# A minibinder interface on a putative lipoprotein from Enterobacterales

The surface covered by the binder lay across helices and neighbouring strands of the target, a putative lipoprotein from Enterobacterales. It combined acidic, basic and polar side chains with a nonpolar patch of leucine and alanine. All structures and outcomes described here were computed, and none was measured in a laboratory.

Target sequence: MPPHTKHSLLVPPDIIDRKKKITLEPQFLGDKHIIPNERTINNLVIVEIKPEFQSEFRNIVLPEMVESLKVEKGVLAMYAGTDSETPKRWYFYEIYASEEDYQLHRQTLHFLDYLRQTAHMSTSKDAIPVKPVFLRNKGGIKQDPHR

Starting binder, 67 residues: MAESFRSEDEAVEAVRKRLGLSEEEKEELRKKLKMIGLIDRDRKTGRVIFPDVDDEDLREMVKKYLQ

Backbone model:
Amino acid sequence: MPPHTKHSLLVPPDIIDRKKKITLEPQFLGDKHIIPNERTINNLVIVEIKPEFQSEFRNIVLPEMVESLKVEKGVLAMYAGTDSETPKRWYFYEIYASEEDYQLHRQTLHFLDYLRQTAHMSTSKDAIPVKPVFLRNKGGIKQDPHR
Amino acid sequence: MAESFRSEDEAVEAVRKRLGLSEEEKEELRKKLKMIGLIDRDRKTGRVIFPDVDDEDLREMVKKYLQ
Repeated sequence: MPPHTKHSLLVPPDIIDRKKKITLEPQFLGDKHIIPNERTINNLVIVEIKPEFQSEFRNIVLPEMVESLKVEKGVLAMYAGTDSETPKRWYFYEIYASEEDYQLHRQTLHFLDYLRQTAHMSTSKDAIPVKPVFLRNKGGIKQDPHR
Repeated sequence: MAESFRSEDEAVEAVRKRLGLSEEEKEELRKKLKMIGLIDRDRKTGRVIFPDVDDEDLREMVKKYLQ
């Protein structure tokens, strides 16, 4: 018999025979311009921040990300972290509904204010376009500064 | 209003002239604008987009490494 191929592109392949499927998946649902598709923009942004500005940068960038998610319908997800071994290196993973929504984000006052405040803090910035292969979560994943 | 340009070089040249910087300062300005993240390419049109930033803010953002 030919090999069994029972999986979708959005679900991790099971290594199990076709009698068994173990999958738990939250789904992203919304109106059509929120649903991920080939128009959706994914960016991995890598920013090197001078060591003396780490705390100040954090206090500026995190509120900007919160505001972006709050007021911009076309901002679908934003995640930030620092490299575990090189803390001055920041990683941002960003998902926008479209190129138009990404460009609108870059024109907002809260984004421009972030750029103005942080212009002197970085030593490099790379915005890397990403073609997503797998986008799932269990829902409820959140880490913010305590308010 | 945001401005669009056919190329990164055109965008950097427009900013250079706007700020009254010399030709010798152009390449350092290019590096600074990219490091700040002020210029970005629209992936659909291929044009380079520069946001609506007033002259005072722009000068302050770029001044530190142009002395």

Substitutions always refer to the binder. Each design was made from the best design so far and compared with it.

## The binder's central loop and third helix

L38->E replaced a loop leucine that grazed target R106 and L115. Where it was made, predicted affinity dropped sharply. No reliable pose emerged, possibly because a carboxylate was poorly accommodated beside the nonpolar target L115.

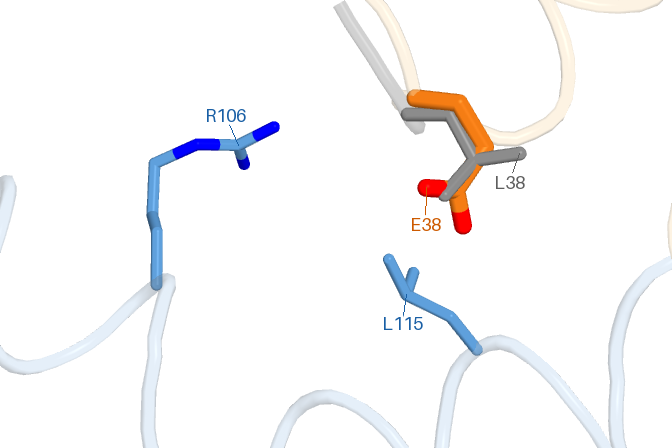
L38->E, laid onto the earlier pose, with the old side chain gray, the new one orange, and target R106 and L115 blue. Throughout, dashed lines are the polar contacts of just the one model drawn; some don't hold up in repeat predictions, and the text doesn't count them.

Y65->S removed a helix 3 tyrosine that lightly touched target H120. Against the starting design, the advantage in predicted binding went to the variant, which was carried forward. Serine only brushed target A119 and H120, so relief from bulk seemed a likelier cause than added contact.

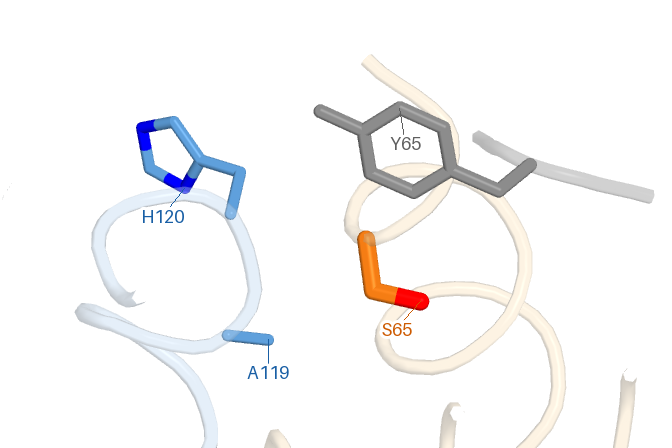
Y65->S near target A119 and H120, with the old binder laid onto the new pose.

## The target's acidic patch and its surroundings

A11->L + M35->R + D42->N changed a helix 1 alanine without steady target contact, a helix 2 methionine against target S122 and T123, and a strand 2 aspartate beside target E99. After these substitutions, predicted affinity was higher, and all three were kept. Binder L11 remained uninvolved, R35 retained the backbone hydrogen bond to target S122, and R43 traded its salt bridge with target E99 for packing on E99 and P129. Neutralizing position 42 plausibly eased repulsion, although no design isolated it.

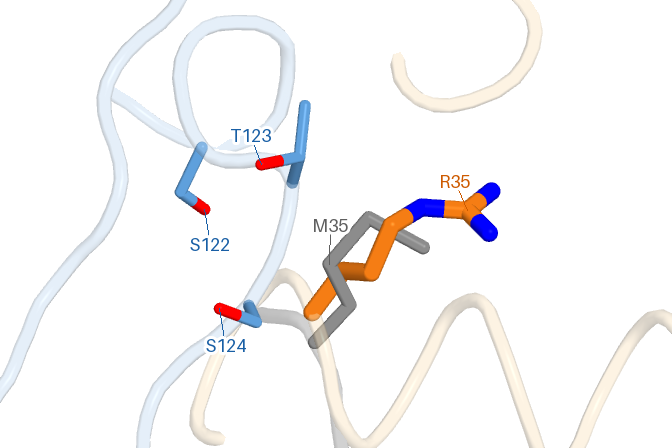
M35->R beside target S122, T123 and S124.

R35->M + D40->T + K64->R restored the methionine by target T123 and altered two polar contacts. Binder D40, in strand 2, had hydrogen-bonded to target Y102 and Q103 and formed a salt bridge with R106. Binder K64, in helix 3, had bonded to the target R116 backbone and rested on A119 and H120. With these substitutions, modelled affinity stayed about where it was, and none was kept. The threonine bonded to target Y102 and the arginine to H120, suggesting that the salt bridge was replaceable.

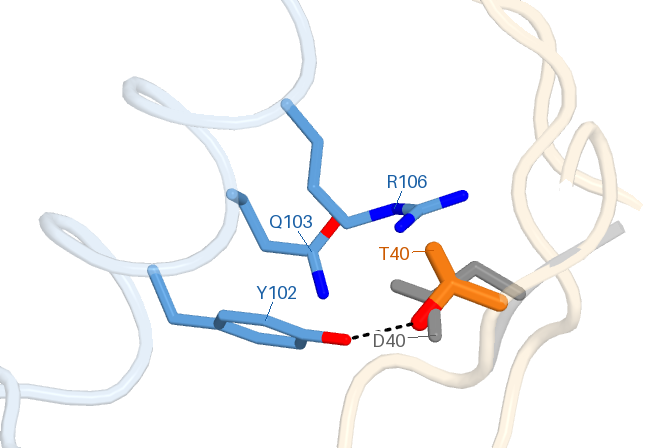
D40->T with target Y102, Q103 and R106.

K44->S shortened a loop lysine that lay against target E99 and paired with E100. Where it was made, predicted affinity was essentially preserved, and the lysine stayed. Serine scarcely reached target E99; the lost salt bridge had apparently added little, as is common at solvated edges.

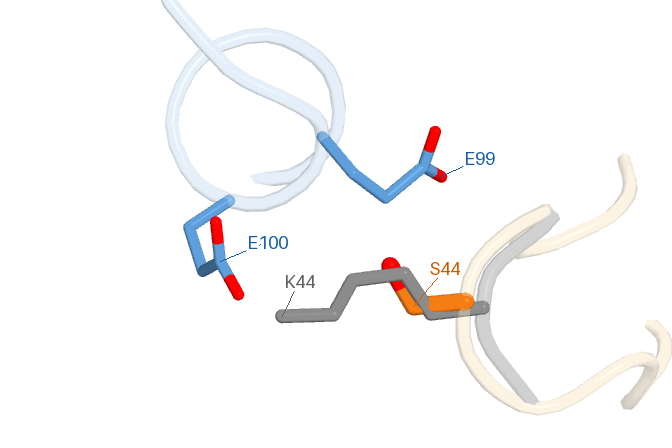
K44->S beside target E99 and E100.

R35->M + K44->S + I49->V + K64->R revisited the contacts with target T123, E100 and H120 and trimmed a strand 3 isoleucine that grazed target Q103. Predicted binding roughly tied with the best design so far, which was retained. Valine still grazed target Q103 and arginine added a hydrogen bond to H120, so these positions appeared tolerant.

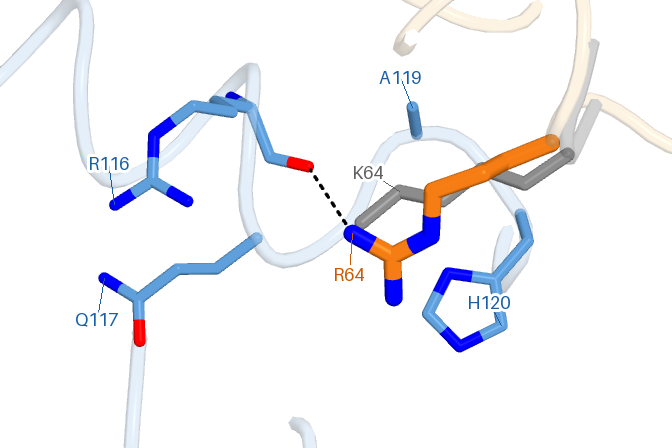
K64->R with target R116, Q117, A119 and H120.

## The target's strands and nonpolar patch

R35->N + R43->V + M61->L + Q67->Y spanned the interface. Binder R43, in a loop, had packed against target I41, E99 and P129 and hydrogen-bonded to N43, while binder M61, in helix 3, covered target L115, R116 and A119. Positions 35 and 67 had met target T123 and, faintly, K50. After these substitutions, predicted affinity was far lower. The complex could not be modelled reliably, perhaps because valine lacked the arginine's reach or leucine the methionine's flexibility.

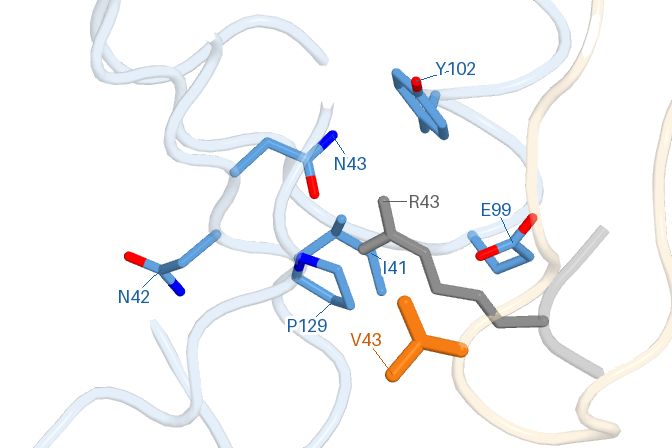
R43->V among target I41, N43, E99 and P129.

I36->S + K44->G + Q67->K replaced a helix 2 isoleucine resting on target A119, the lysine paired with E100, and the terminal glutamine near K50. With these substitutions, computed affinity fell steeply. Serine kept the A119 contact and a backbone bond to target K125, but binder D40 and K64 lost their bonds to target Q103 and R116, respectively. Reduced nonpolar bulk or a looser glycine loop may have been responsible.

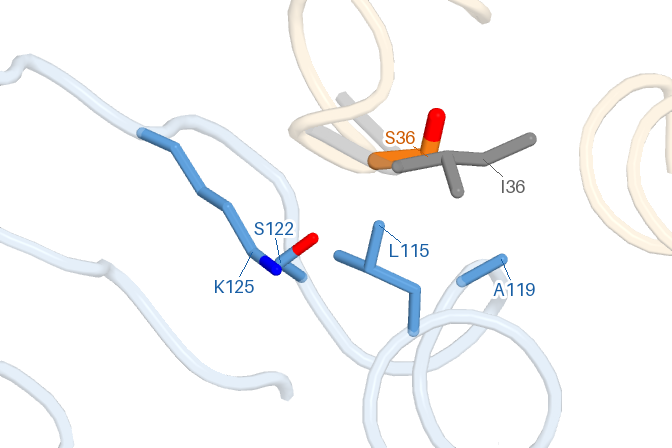
I36->S with target L115, A119, S122 and K125.

R35->M + D40->Q + P51->L changed the arginine on target T123, the aspartate paired with R106, and a loop proline against L112. Where they were made, predicted affinity dropped sharply. Glutamine lost the aspartate's polar bonds, while leucine spread over target R106, F111 and L112. Wider contact may not have repaid the loss of those bonds or of proline's rigidity.

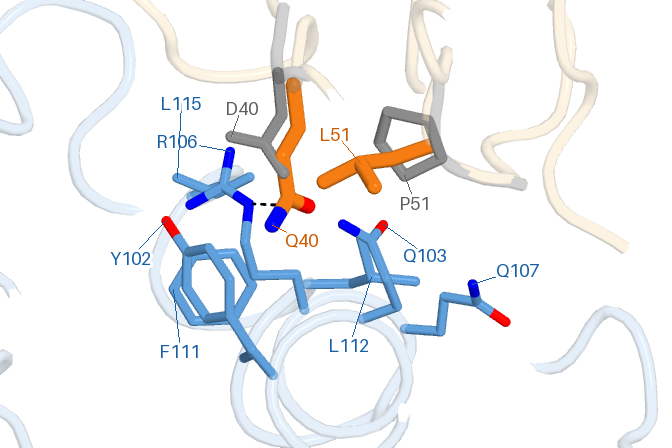
D40->Q + P51->L near target Q103, R106, F111 and L112.

P51->S + M61->V + K64->T shortened or loosened the residues covering the target from L112 to H120. In predicted binding, the best design so far held a large advantage. No dependable pose was found; the short, branched valine and threonine probably reached less far and suited helix 3 poorly.

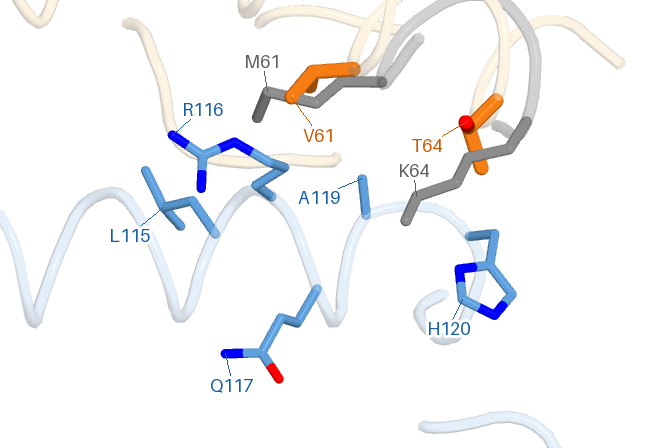
M61->V + K64->T beside target L115, R116, A119 and H120.

## Contacts around target I41, E99 and T123

R35->Q + I36->Y + L38->I + R43->K altered residues lying by target T123, A119, L115 and I41, respectively. After these substitutions, expected affinity was much lower. The binder's placement was uncertain. Tyrosine may have crowded its site, or lysine may have failed to replace arginine's flat, hydrogen-bonding tip.

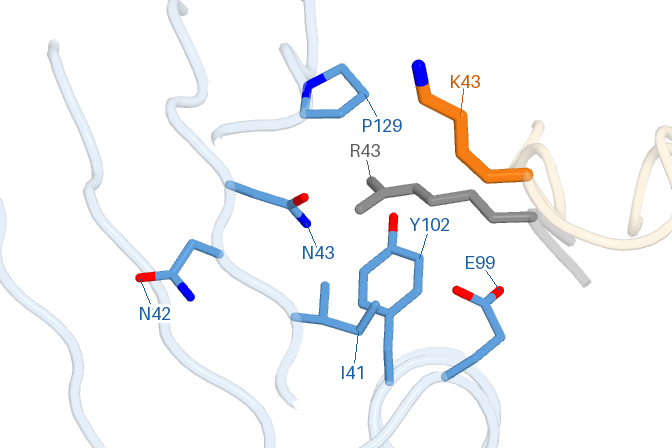
R43->K, laid onto the earlier pose, near target I41, N43, E99 and P129.

R35->M + N42->H + S65->Y changed the residues on target T123 and E99 and the serine skimming A119 and H120. With these substitutions, predicted affinity fell markedly. Histidine packed against target E99 and Q103, and tyrosine against A119 and H120, but binder R43 and K64 lost their hydrogen bonds to target E99 and R116. The larger rings may have displaced their neighbours, consistent with the earlier benefit of Y65->S.

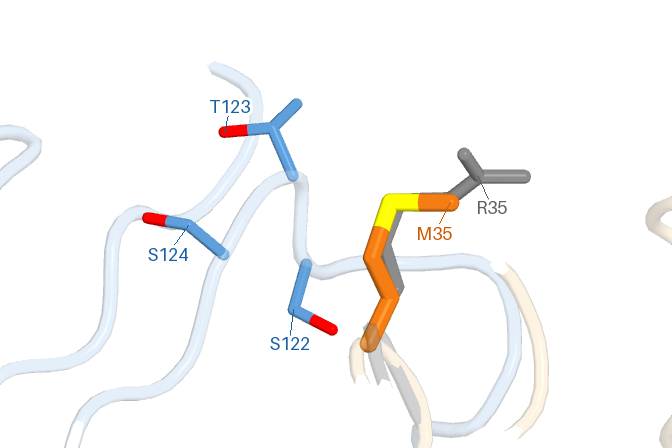
R35->M beside target S122, T123 and S124.

R43->F + K44->I + V53->D + M61->L replaced the basic pair facing target E99 and E100, a loop valine grazing L112, and the methionine over L115. Where they were made, modelled affinity declined steeply. No reliable pose remained. Removing positive charge near the acidic patch and adding a carboxylate near leucine were both plausible causes.

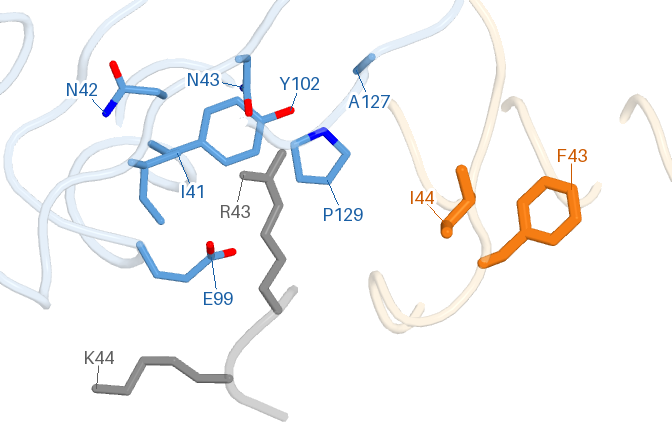
R43->F + K44->I, laid onto the earlier pose, near target I41, N43, E99 and P129.

## The helical face around target R106

D40->Q + R43->F + P51->S changed the partners of target R106, N43 and L112. The comparison of predicted binding strongly favored the best design so far. Glutamine hydrogen-bonded to target R106, phenylalanine packed on I41, Y102 and P129 but lost the bond to N43, and serine only skimmed L112. Weaker anchoring by either loop could have explained the decline.

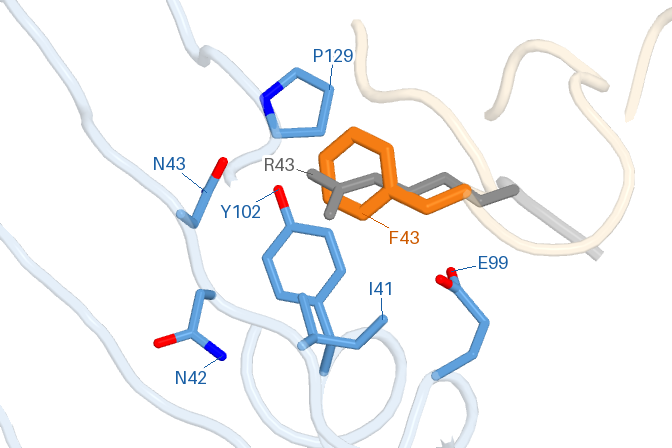
R43->F among target I41, N43, Y102 and P129.

D40->S + K44->S + I49->V + L66->N replaced the salt-bridge partners of target R106 and E100, the isoleucine near Q103, and a helix 3 leucine without steady target contact. After these substitutions, predicted affinity was higher, and all four were carried forward. Binder S40 hydrogen-bonded to target R106 and binder L38 settled onto target L115, while the other new residues made little or no contact. A smaller residue at position 40 may have allowed closer seating, but its effect was not isolated.

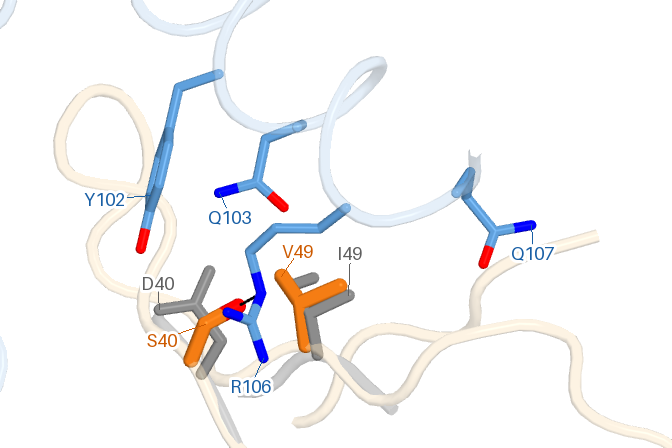
D40->S + I49->V with target Y102, Q103, R106 and Q107.

R35->K + S40->V + P51->H changed the arginine on target T123, the serine bonded to R106, and the proline on L112. With these substitutions, predicted affinity fell sharply. Histidine bonded to target R106 and packed broadly, but valine offered no side-chain hydrogen bond, and binder L38, N42 and R43 lost packing on target L115, E99 and P129, respectively. Local gains apparently came at the expense of overall fit.

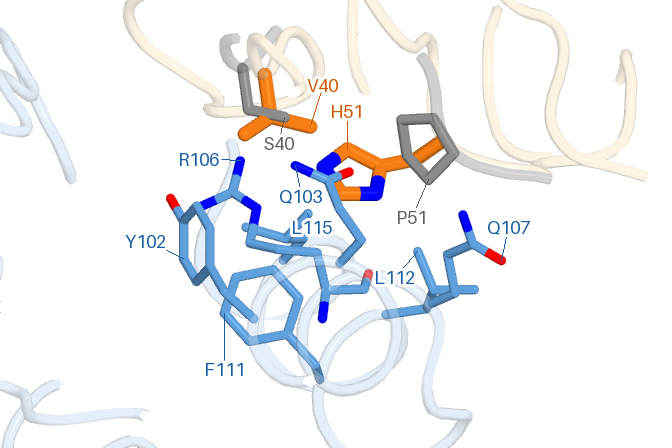
P51->H + S40->V near target Y102, R106, F111, L112 and L115.

## The whole interface

The best design overall carried A11->L + M35->R + D40->S + D42->N + K44->S + I49->V + Y65->S + L66->N. Its predicted binding was far better than the starting design's, and its interface was modelled with confidence.

Final binder: MAESFRSEDELVEAVRKRLGLSEEEKEELRKKLKRIGLISRNRSTGRVVFPDVDDEDLREMVKKSNQ

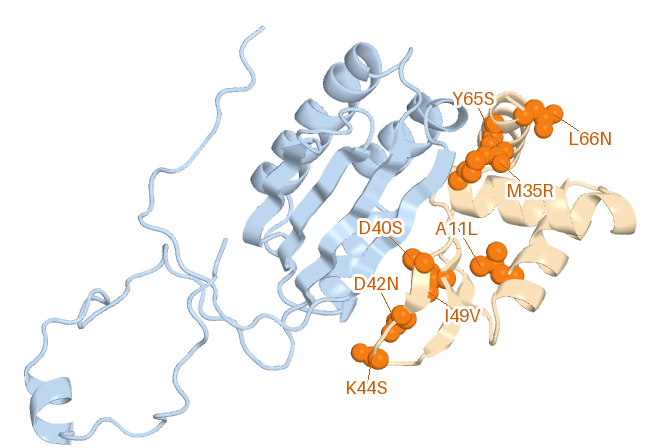
The final complex, with the target pale blue, the binder pale orange, and side chains that differ from the start as orange spheres.

The predictions favored a binder with R43 reaching target I41, N43, E99 and P129, and with nonpolar I36, L38, P51 and M61 covering target L112, L115 and A119. Every design that altered one of these fared much worse, although only L38->E was tested alone. Backbone hydrogen bonds from binder positions 35 to 37 to target S122, K125 and R106, and a long basic residue at 64 beside target H120, added to this core.

They also favored a small hydrogen-bonding residue at binder position 40, neutral asparagine at 42 and serine at 65, while accepting methionine or arginine at 35 and lysine or serine at 44. They disfavored negative charge at 38, tyrosine at 65, and combinations in which bulkier residues at 42 or 51 gained contacts while the rest of the interface lost them.